# Reshaping a minibinder against a bacterial cupin

The target was a bacterial cupin.

Target sequence: MAKKIDSPSKVECVGNKPKIIQEYIGLVNSQTTDLSIAQMDSPGGWSEPGQRPEFDEYTLVLNGRLKVETEDEIIYVNKGEAIITYSGEWVRYSTPEKDGAQYVAVCMPAFRPETAHRDDPAVL

Starting binder: GKMTKAQREGQREFQEFLAANQKVAAELVEQLENGKPAGGEYTPEQKRMLSESYLRVEMFSQKFFYSQNPEAATPENKAEYEELLRKYEEELKQ

Modelled complex:
């Protein structure tokens, strides 16, 4: 049976600049555990600490450019492009370009703060 | 004693960070008061979870902000930011 999601729940995103994540599907907005779908609107110069999540993440960039740093490389994901980042692998996201980025992220299983395993921000 | 260029820049960045935090806080309060999840109403536990998540993220983000902006991490700026978070935390519990 189909379930319509009329609007997202807003959750805050960690980072050097305050921003809102719009969770359409996930633990908070729909009590969904198998996956989450959230839309991000990251301003220019936004960054967050790295993480080693217990979820796979599928990101589609709708506007701007997302910088994805891994242990081995730096990958830029432009408008109309996507990236898959895998559970157990270190990643760090940022939007250094002045226009930032808008993107949709799907996490499997659903995002939980406890499964992100972010680096300690005081250790830089 | 005058502030250096780096200290003035750090102070400006800190004030911008605080203003953005206040805007985000207002949006989250609006959601707790007037928003609805899919499928009905936020339960009291969901409201607590959202409020606690916000506070944890703000504390984490504060530490990260200062790690990226060491010139902004004066005792005065830290005290001002901590007082703002305390006031917001108290409002969310009401």
């Amino acid at each position: 049976m189909a379930k319509k999601i009329d609007s997202p729940s807003k959750v805050e995103c960690v980072g050097n600049k305050p921003k809102i994540i719009q969770e359409y599907i996930g633990l908070v907005n729909s009590q969904t555990t198998d996956l989450s779908i959230a839309q991000m609107d990251s301003p220019g110069g936004w960054s967050e600490p790295g993480q080693r999540p217990e979820f796979d993440e599928y990101t589609l960039v709708l506007n701007g450019r997302l910088k994805v740093e891994t242990e081995d490389e730096i990958i830029y994901v432009n408008k109309g492009e996507a990236i898959i980042t895998y559970s157990g692998e270190w990643v760090r996201y940022s939007t250094p370009e002045k226009d930032g980025a808008q993107y949709v992220a799907v996490c499997m299983p659903a995002f939980r703060p406890e499964t992100a395993h972010r680096d300690d921000p005081a250790v830089l | 004693g005058k502030m250096t260029k780096a200290q003035r820049e750090g102070q400006r960045e800190f004030q911008e960070f605080l203003a953005a935090n206040q805007k985000v806080a207002a949006e989250l309060v609006e959601q707790l008061e007037n928003g609805k999840p899919a499928g009905g109403e936020y339960t009291p536990e969901q409201k607590r979870m959202l409020s606690e998540s916000y506070l944890r993220v703000e504390m984490f983000s504060q530490k990260f902000f200062y790690s990226q902006n060491p010139e902004a991490a004066t005792p005065e700026n830290k005290a001002e930011y901590e007082e703002l978070l305390r006031k917001y935390e108290e409002e969310l519990k009401q």

Every structure here was predicted and every binding outcome inferred from those predictions; nothing was measured.

## The helices facing target residues 12–18

The first variant, A20Y/Q46M/K63F/Q68Y, sent computed binding sharply down from the starting design, which remained the incumbent. Binder A20 had rested against target P18 and binder K63 against target P121, while binder Q46 grazed target V28 and Q31. The new aromatic rings may have crowded the interface, but the complex was too uncertain to show this.

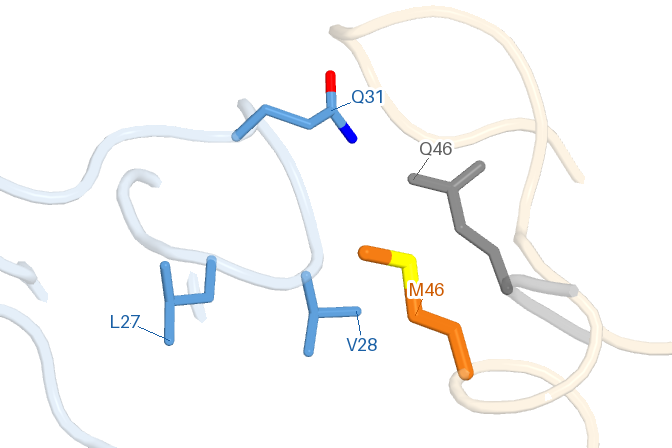
Q46M near target L27, V28 and Q31, with the old side chain gray, the new one orange and target residues blue. The close-ups each come from a single predicted structure, whose polar contacts are dashed; the description keeps to bonds found in a majority of the models.

With R12A/N21R/F60E, computed binding went up, and this variant became the incumbent. In the first helix, binder N21 had merely leaned on target P18, whereas the longer, positive R21 formed a salt bridge with target E12. In the second, binder F60 had covered target V14, P49, R118 and P121, and E60 kept only V14. Binder position 12 stayed clear of the target. The new charge pair is a plausible source of the gain, though it was not tested alone.

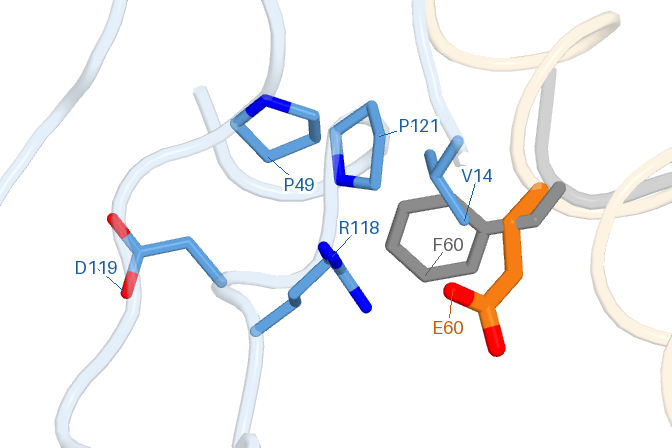
F60E beside target V14, P49, R118, D119 and P121.

## The connecting loop and the second helix

A20M/E27F/Q46H brought computed binding far down. In the incumbent, binder Q46 hydrogen-bonded to the backbone of target V28, binder A20 met target P18, and binder E27 brushed target I20. Histidine may lack glutamine's reach to that backbone, but no reliable placement emerged to check the idea.

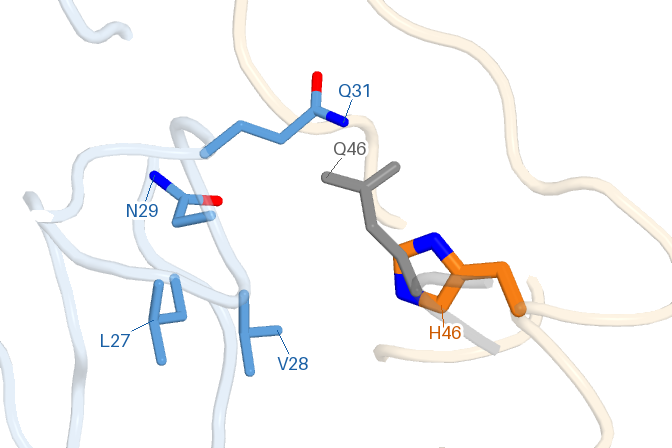
Q46H laid onto the earlier design's pose, near target L27, V28, N29 and Q31.

Computed binding dropped steeply with P37V/A38L/E58D/F64M. In the binder's loop, V37 only skimmed target N29, where proline had sat snugly, and L38 lost alanine's backbone hydrogen bond to that residue. Binder K36 also let go of target S7. Binder D58 withdrew from the like-charged target E12, and binder M64 kept the phenylalanine's contacts, so a loosened loop seems the likelier explanation.

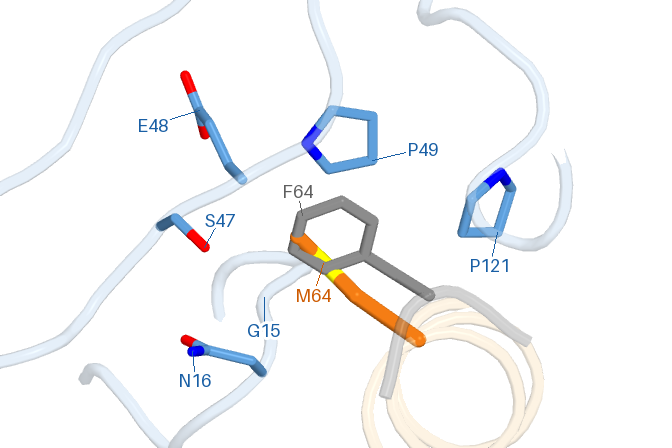
F64M among target G15, N16, S47, E48, P49 and P121.

For Q46M/M49L/E58F/F64Y, computed binding went down heavily. The binder settled in a different pose, with its M46 and L49 no longer holding target V28 and L27. Binder F58 lay over target E12, C13 and V14, while binder Y64 left the phenylalanine's site around target G15 and P49 to hydrogen-bond with target D120. These new contacts apparently did not make up for the old ones.

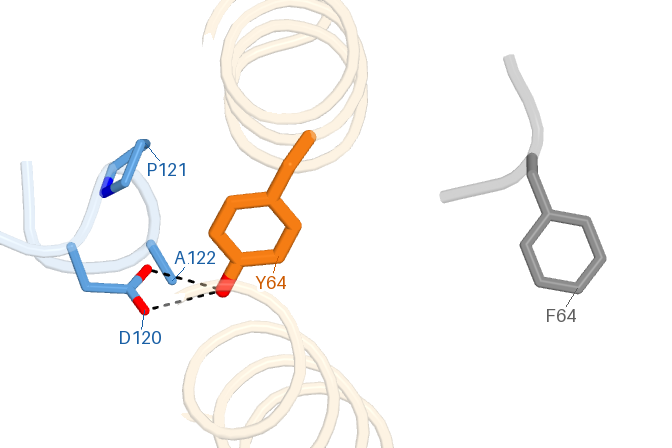
F64Y with the old binder laid onto the new pose, near target D120, P121 and A122.

Q31N/L50M/E60L also took computed binding a long way down. Binder Q31 had hydrogen-bonded to the backbone of target K10, and binder L50 and E60 had touched target V28 and V14, respectively. Asparagine is a carbon shorter than glutamine and might not reach that backbone, although the model could not position this variant dependably.

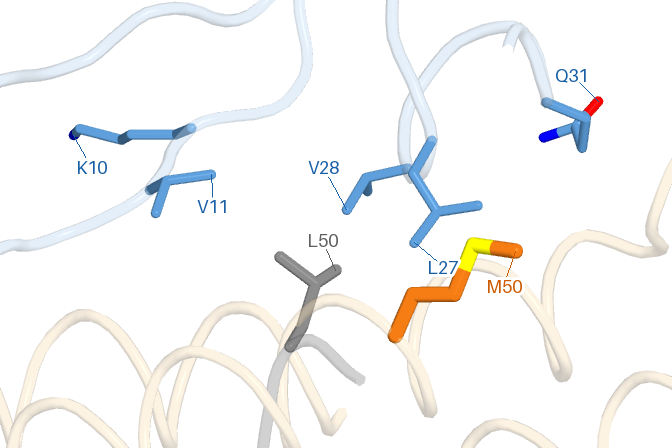
L50M near target K10, V11, L27, V28 and Q31.

## Around the target's K10 and E12

G10A/L18V/Y54F/E58R moved computed binding up and replaced the incumbent. Binder E58 had placed a negative charge beside target E12, and R58 turned that repulsion into a salt bridge. Binder R21 also gained hydrogen bonds to the backbone of target G15 and K17. Binder positions 10 and 18 stayed off the target, and F54 gave up tyrosine's faint contact with target E12. The charge reversal is the most natural explanation, though the other changes may have helped, for instance alanine by steadying the first helix.

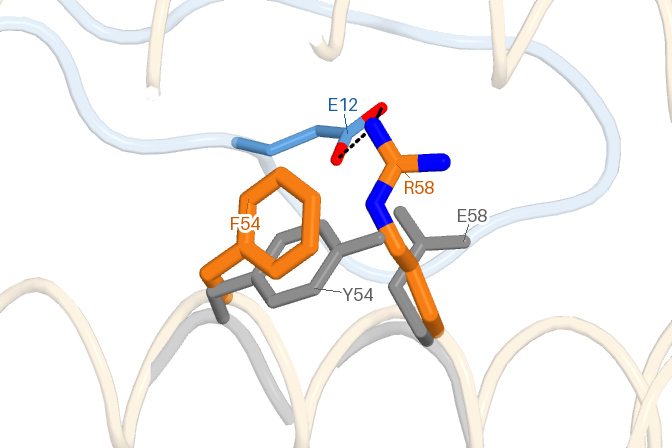
E58R and Y54F near target E12.

Against this new incumbent, F17Y/Q31Y/R56Q drove computed binding far down. Binder F17 had touched target N16, binder R56 had lain against target P113, and binder Q31 had bonded to the backbone of target K10. A rigid tyrosine would struggle to mimic that glutamine, but without a trustworthy complex the cause stayed open.

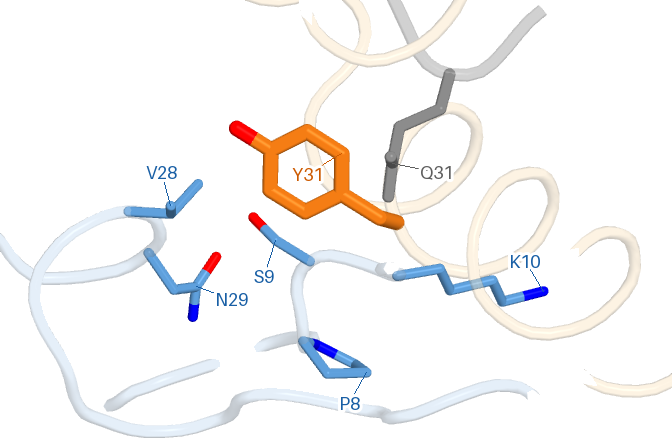
Q31Y laid onto the earlier design's pose, near target P8, S9, K10, V28 and N29.

Computed binding fell sharply with F17Y/E27D/E60F/Q68L. Binder E27 had formed a salt bridge with target K10, which the shorter aspartate might not sustain, while binder Q68 had no lasting contact to lose. Restoring the starting phenylalanine at binder position 60 did not rescue the combination, whose docking was unresolved.

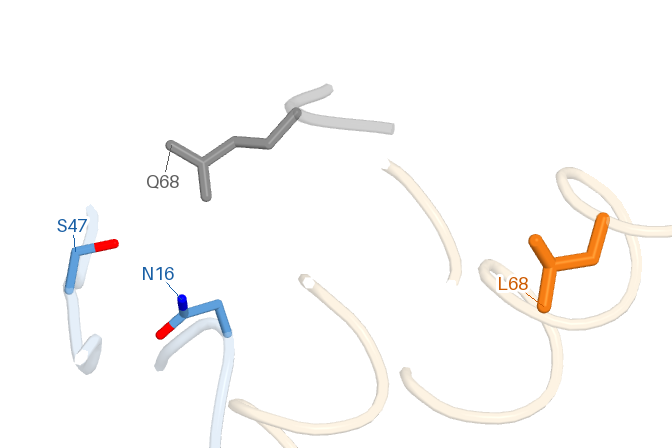
Q68L laid onto the earlier design's pose, near target N16 and S47.

V24L/G39R/R58N/E60K produced a large downward step in computed binding. Neutral asparagine could not replace binder R58's salt bridge to target E12. Binder V24 had nestled among target E12, P18 and I20, where leucine may be too big, and binder K60 may have brought positive charge near target R118. These remain inferences, since the variant found no convincing position.

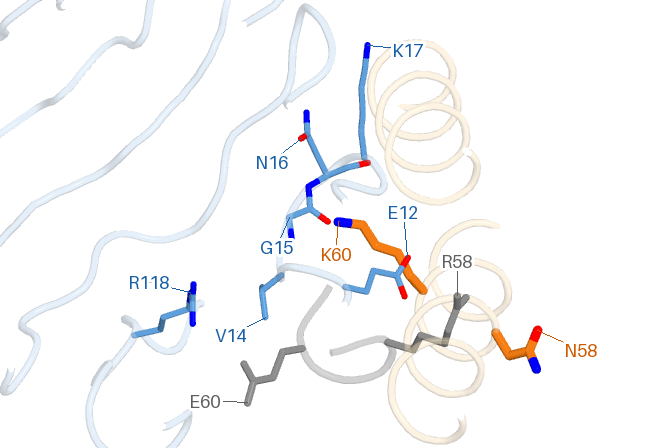
R58N and E60K laid onto the earlier design's pose, near target E12, V14, G15, N16, K17 and R118.

## The rim and the site around the target's G15

Computed binding went well down with K36Y/G39S/R56Y/Q68H, and the predicted complex was unreliable. Binder K36 had bonded to target S7 through its backbone, which tyrosine could in principle do too, and binder R56 had met target P113. Binder G39 and Q68 made no persistent contact. The contacts explain little here, though losing glycine might have restricted the loop's shape.

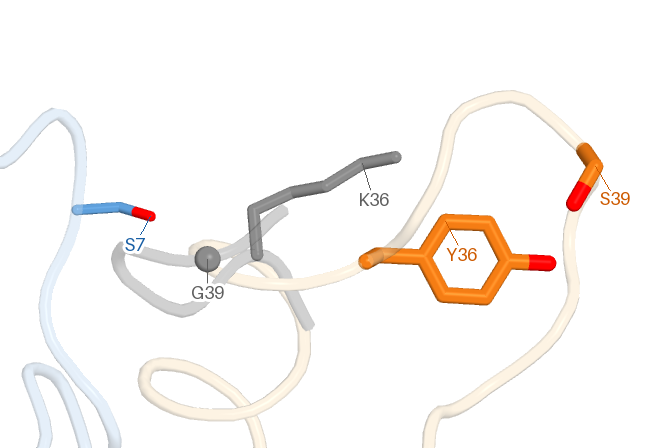
K36Y and G39S laid onto the earlier design's pose, near target S7.

L50Y/V57Q/E60Y/F64G cut computed binding severely. Binder F64 had spread across target G15, N16, S47, E48, P49 and P121; glycine offers no side chain to cover that surface and tends to weaken helices. The variant also replaced the compact nonpolar contacts of binder L50 with target V28 and binder V57 with target E12 and V14. No credible arrangement was predicted to separate these effects.

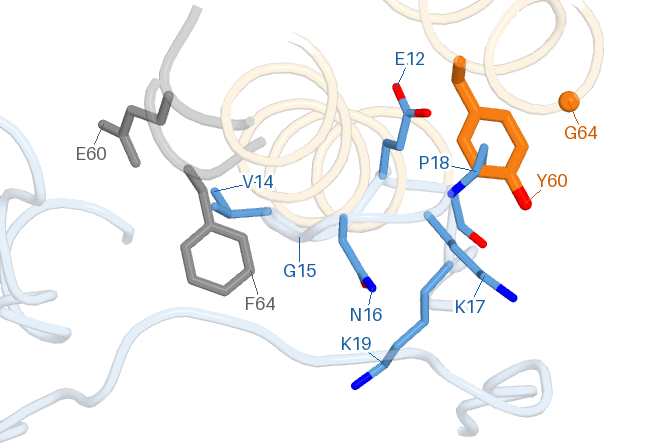
F64G and E60Y laid onto the earlier design's pose, near target E12, V14, G15, N16, K17, P18 and K19.

With E41S/Y66L/L84F, computed binding went down. None of the original residues had held the target, and only binder L66 gained a contact, with target L124. Elsewhere, binder R21 added a bond to the backbone of target C13, but binder K36, Y42 and M49 lost contacts with target S7, S9 and L27, respectively. The effect was probably indirect, through a shift in the binder's loop or helices.

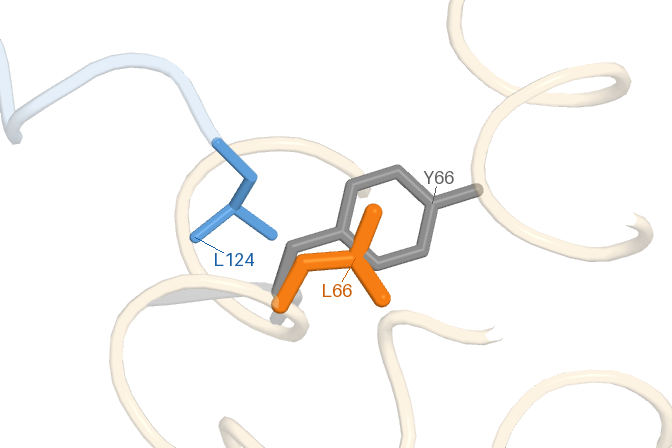
Y66L beside target L124.

A20K/E27I/L50I/E60H lowered computed binding. Binder K20 and I50 preserved the contacts with target P18 and V28, and binder H60 added target R118, P121 and a hydrogen bond to the backbone of target D119. However, binder I27 traded the salt bridge with target K10 for contact with target I20, and binder R21 and K36 lost their bonds to target K17 and S7. Those polar losses may have outweighed the broader coverage.

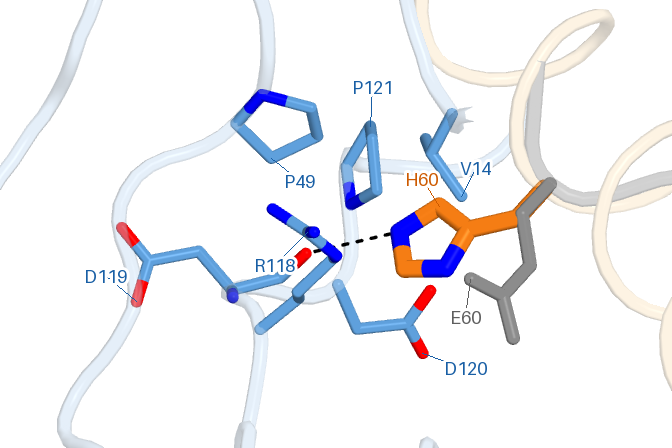
E60H among target V14, P49, R118, D119, D120 and P121.

Computed binding went far down for A20L/E27D/V57R/F64M. The changes shortened the binder's acid facing target K10, swapped its broad aromatic contact for a flexible chain, and put a long, charged residue where its V57 had fitted against target E12 and V14. The binder's location was left uncertain, but extra positive charge near target E12 was evidently no guarantee of improvement.

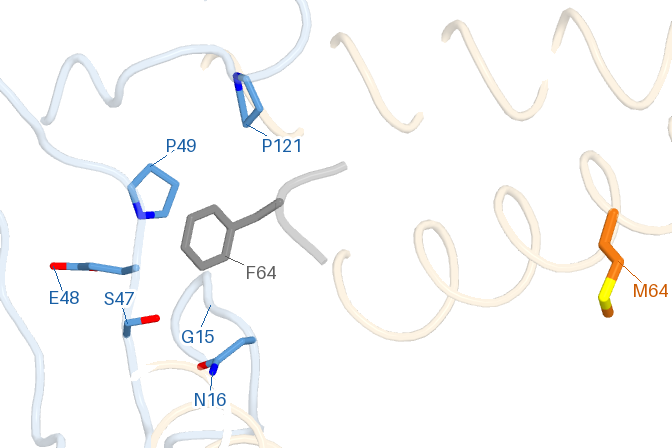
F64M laid onto the earlier design's pose, near target G15, N16, S47, E48, P49 and P121.

A38S/R56A/S61D/F64M pushed computed binding steeply down. Binder D61 kept serine's hydrogen bond to the backbone of target G15 but set a negative charge beside target E12, and binder R21 lost its salt bridge there. Binder S38 exchanged its backbone bond with target N29 for one with target S7, binder A56 lost target P113, and binder M64 lost target S47 and P49. Renewed repulsion probably contributed, alongside the thinner contacts.

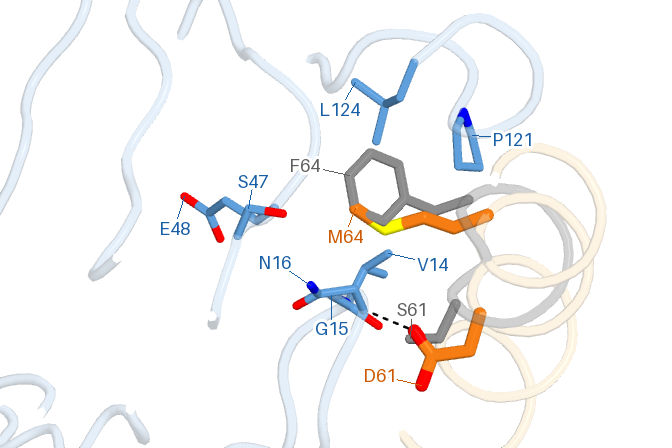
F64M and S61D near target V14, G15, N16, S47, E48, P121 and L124.

## The interface as a whole

The best design combined R12A/N21R/F60E with G10A/L18V/Y54F/E58R. Its computed binding was far up on the starting design's, and its interface was confidently predicted.

Final binder: GKMTKAQREAQAEFQEFVAARQKVAAELVEQLENGKPAGGEYTPEQKRMLSESFLRVRMESQKFFYSQNPEAATPENKAEYEELLRKYEEELKQ

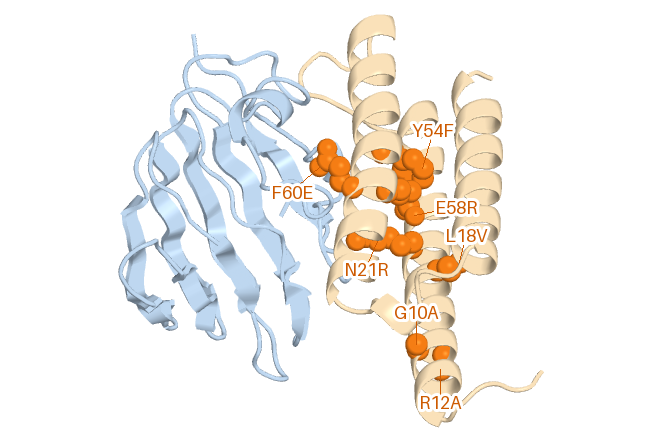
The final complex, with the target pale blue, the binder pale orange and side chains that differ from the start shown as orange spheres.

Because changes always came in groups, the preferences at individual positions are inferred. The predictions most clearly favored complementary charge, with arginines at binder positions 21 and 58 pairing with target E12, and glutamate at binder position 27 pairing with target K10. They also favored side chains that hydrogen-bond to the target's backbone: binder R21 and S61 near target G15, binder Q31 at target K10, and binder Q46 at target V28.

For nonpolar contact, the predictions favored small residues at binder positions 20, 24 and 57, leucine and methionine at binder positions 50 and 49 against target V28, and phenylalanine at binder position 64 across the site between target G15 and P49. Glutamate sufficed at binder position 60, where wider contact did not ensure better computed binding.

The predictions argued against acidic side chains beside target E12, extra bulk at the small-residue positions, shortened polar side chains, and replacing binder F64. They also favored leaving the binder's K36–A38 loop intact, with its backbone bonded to target S7 and N29.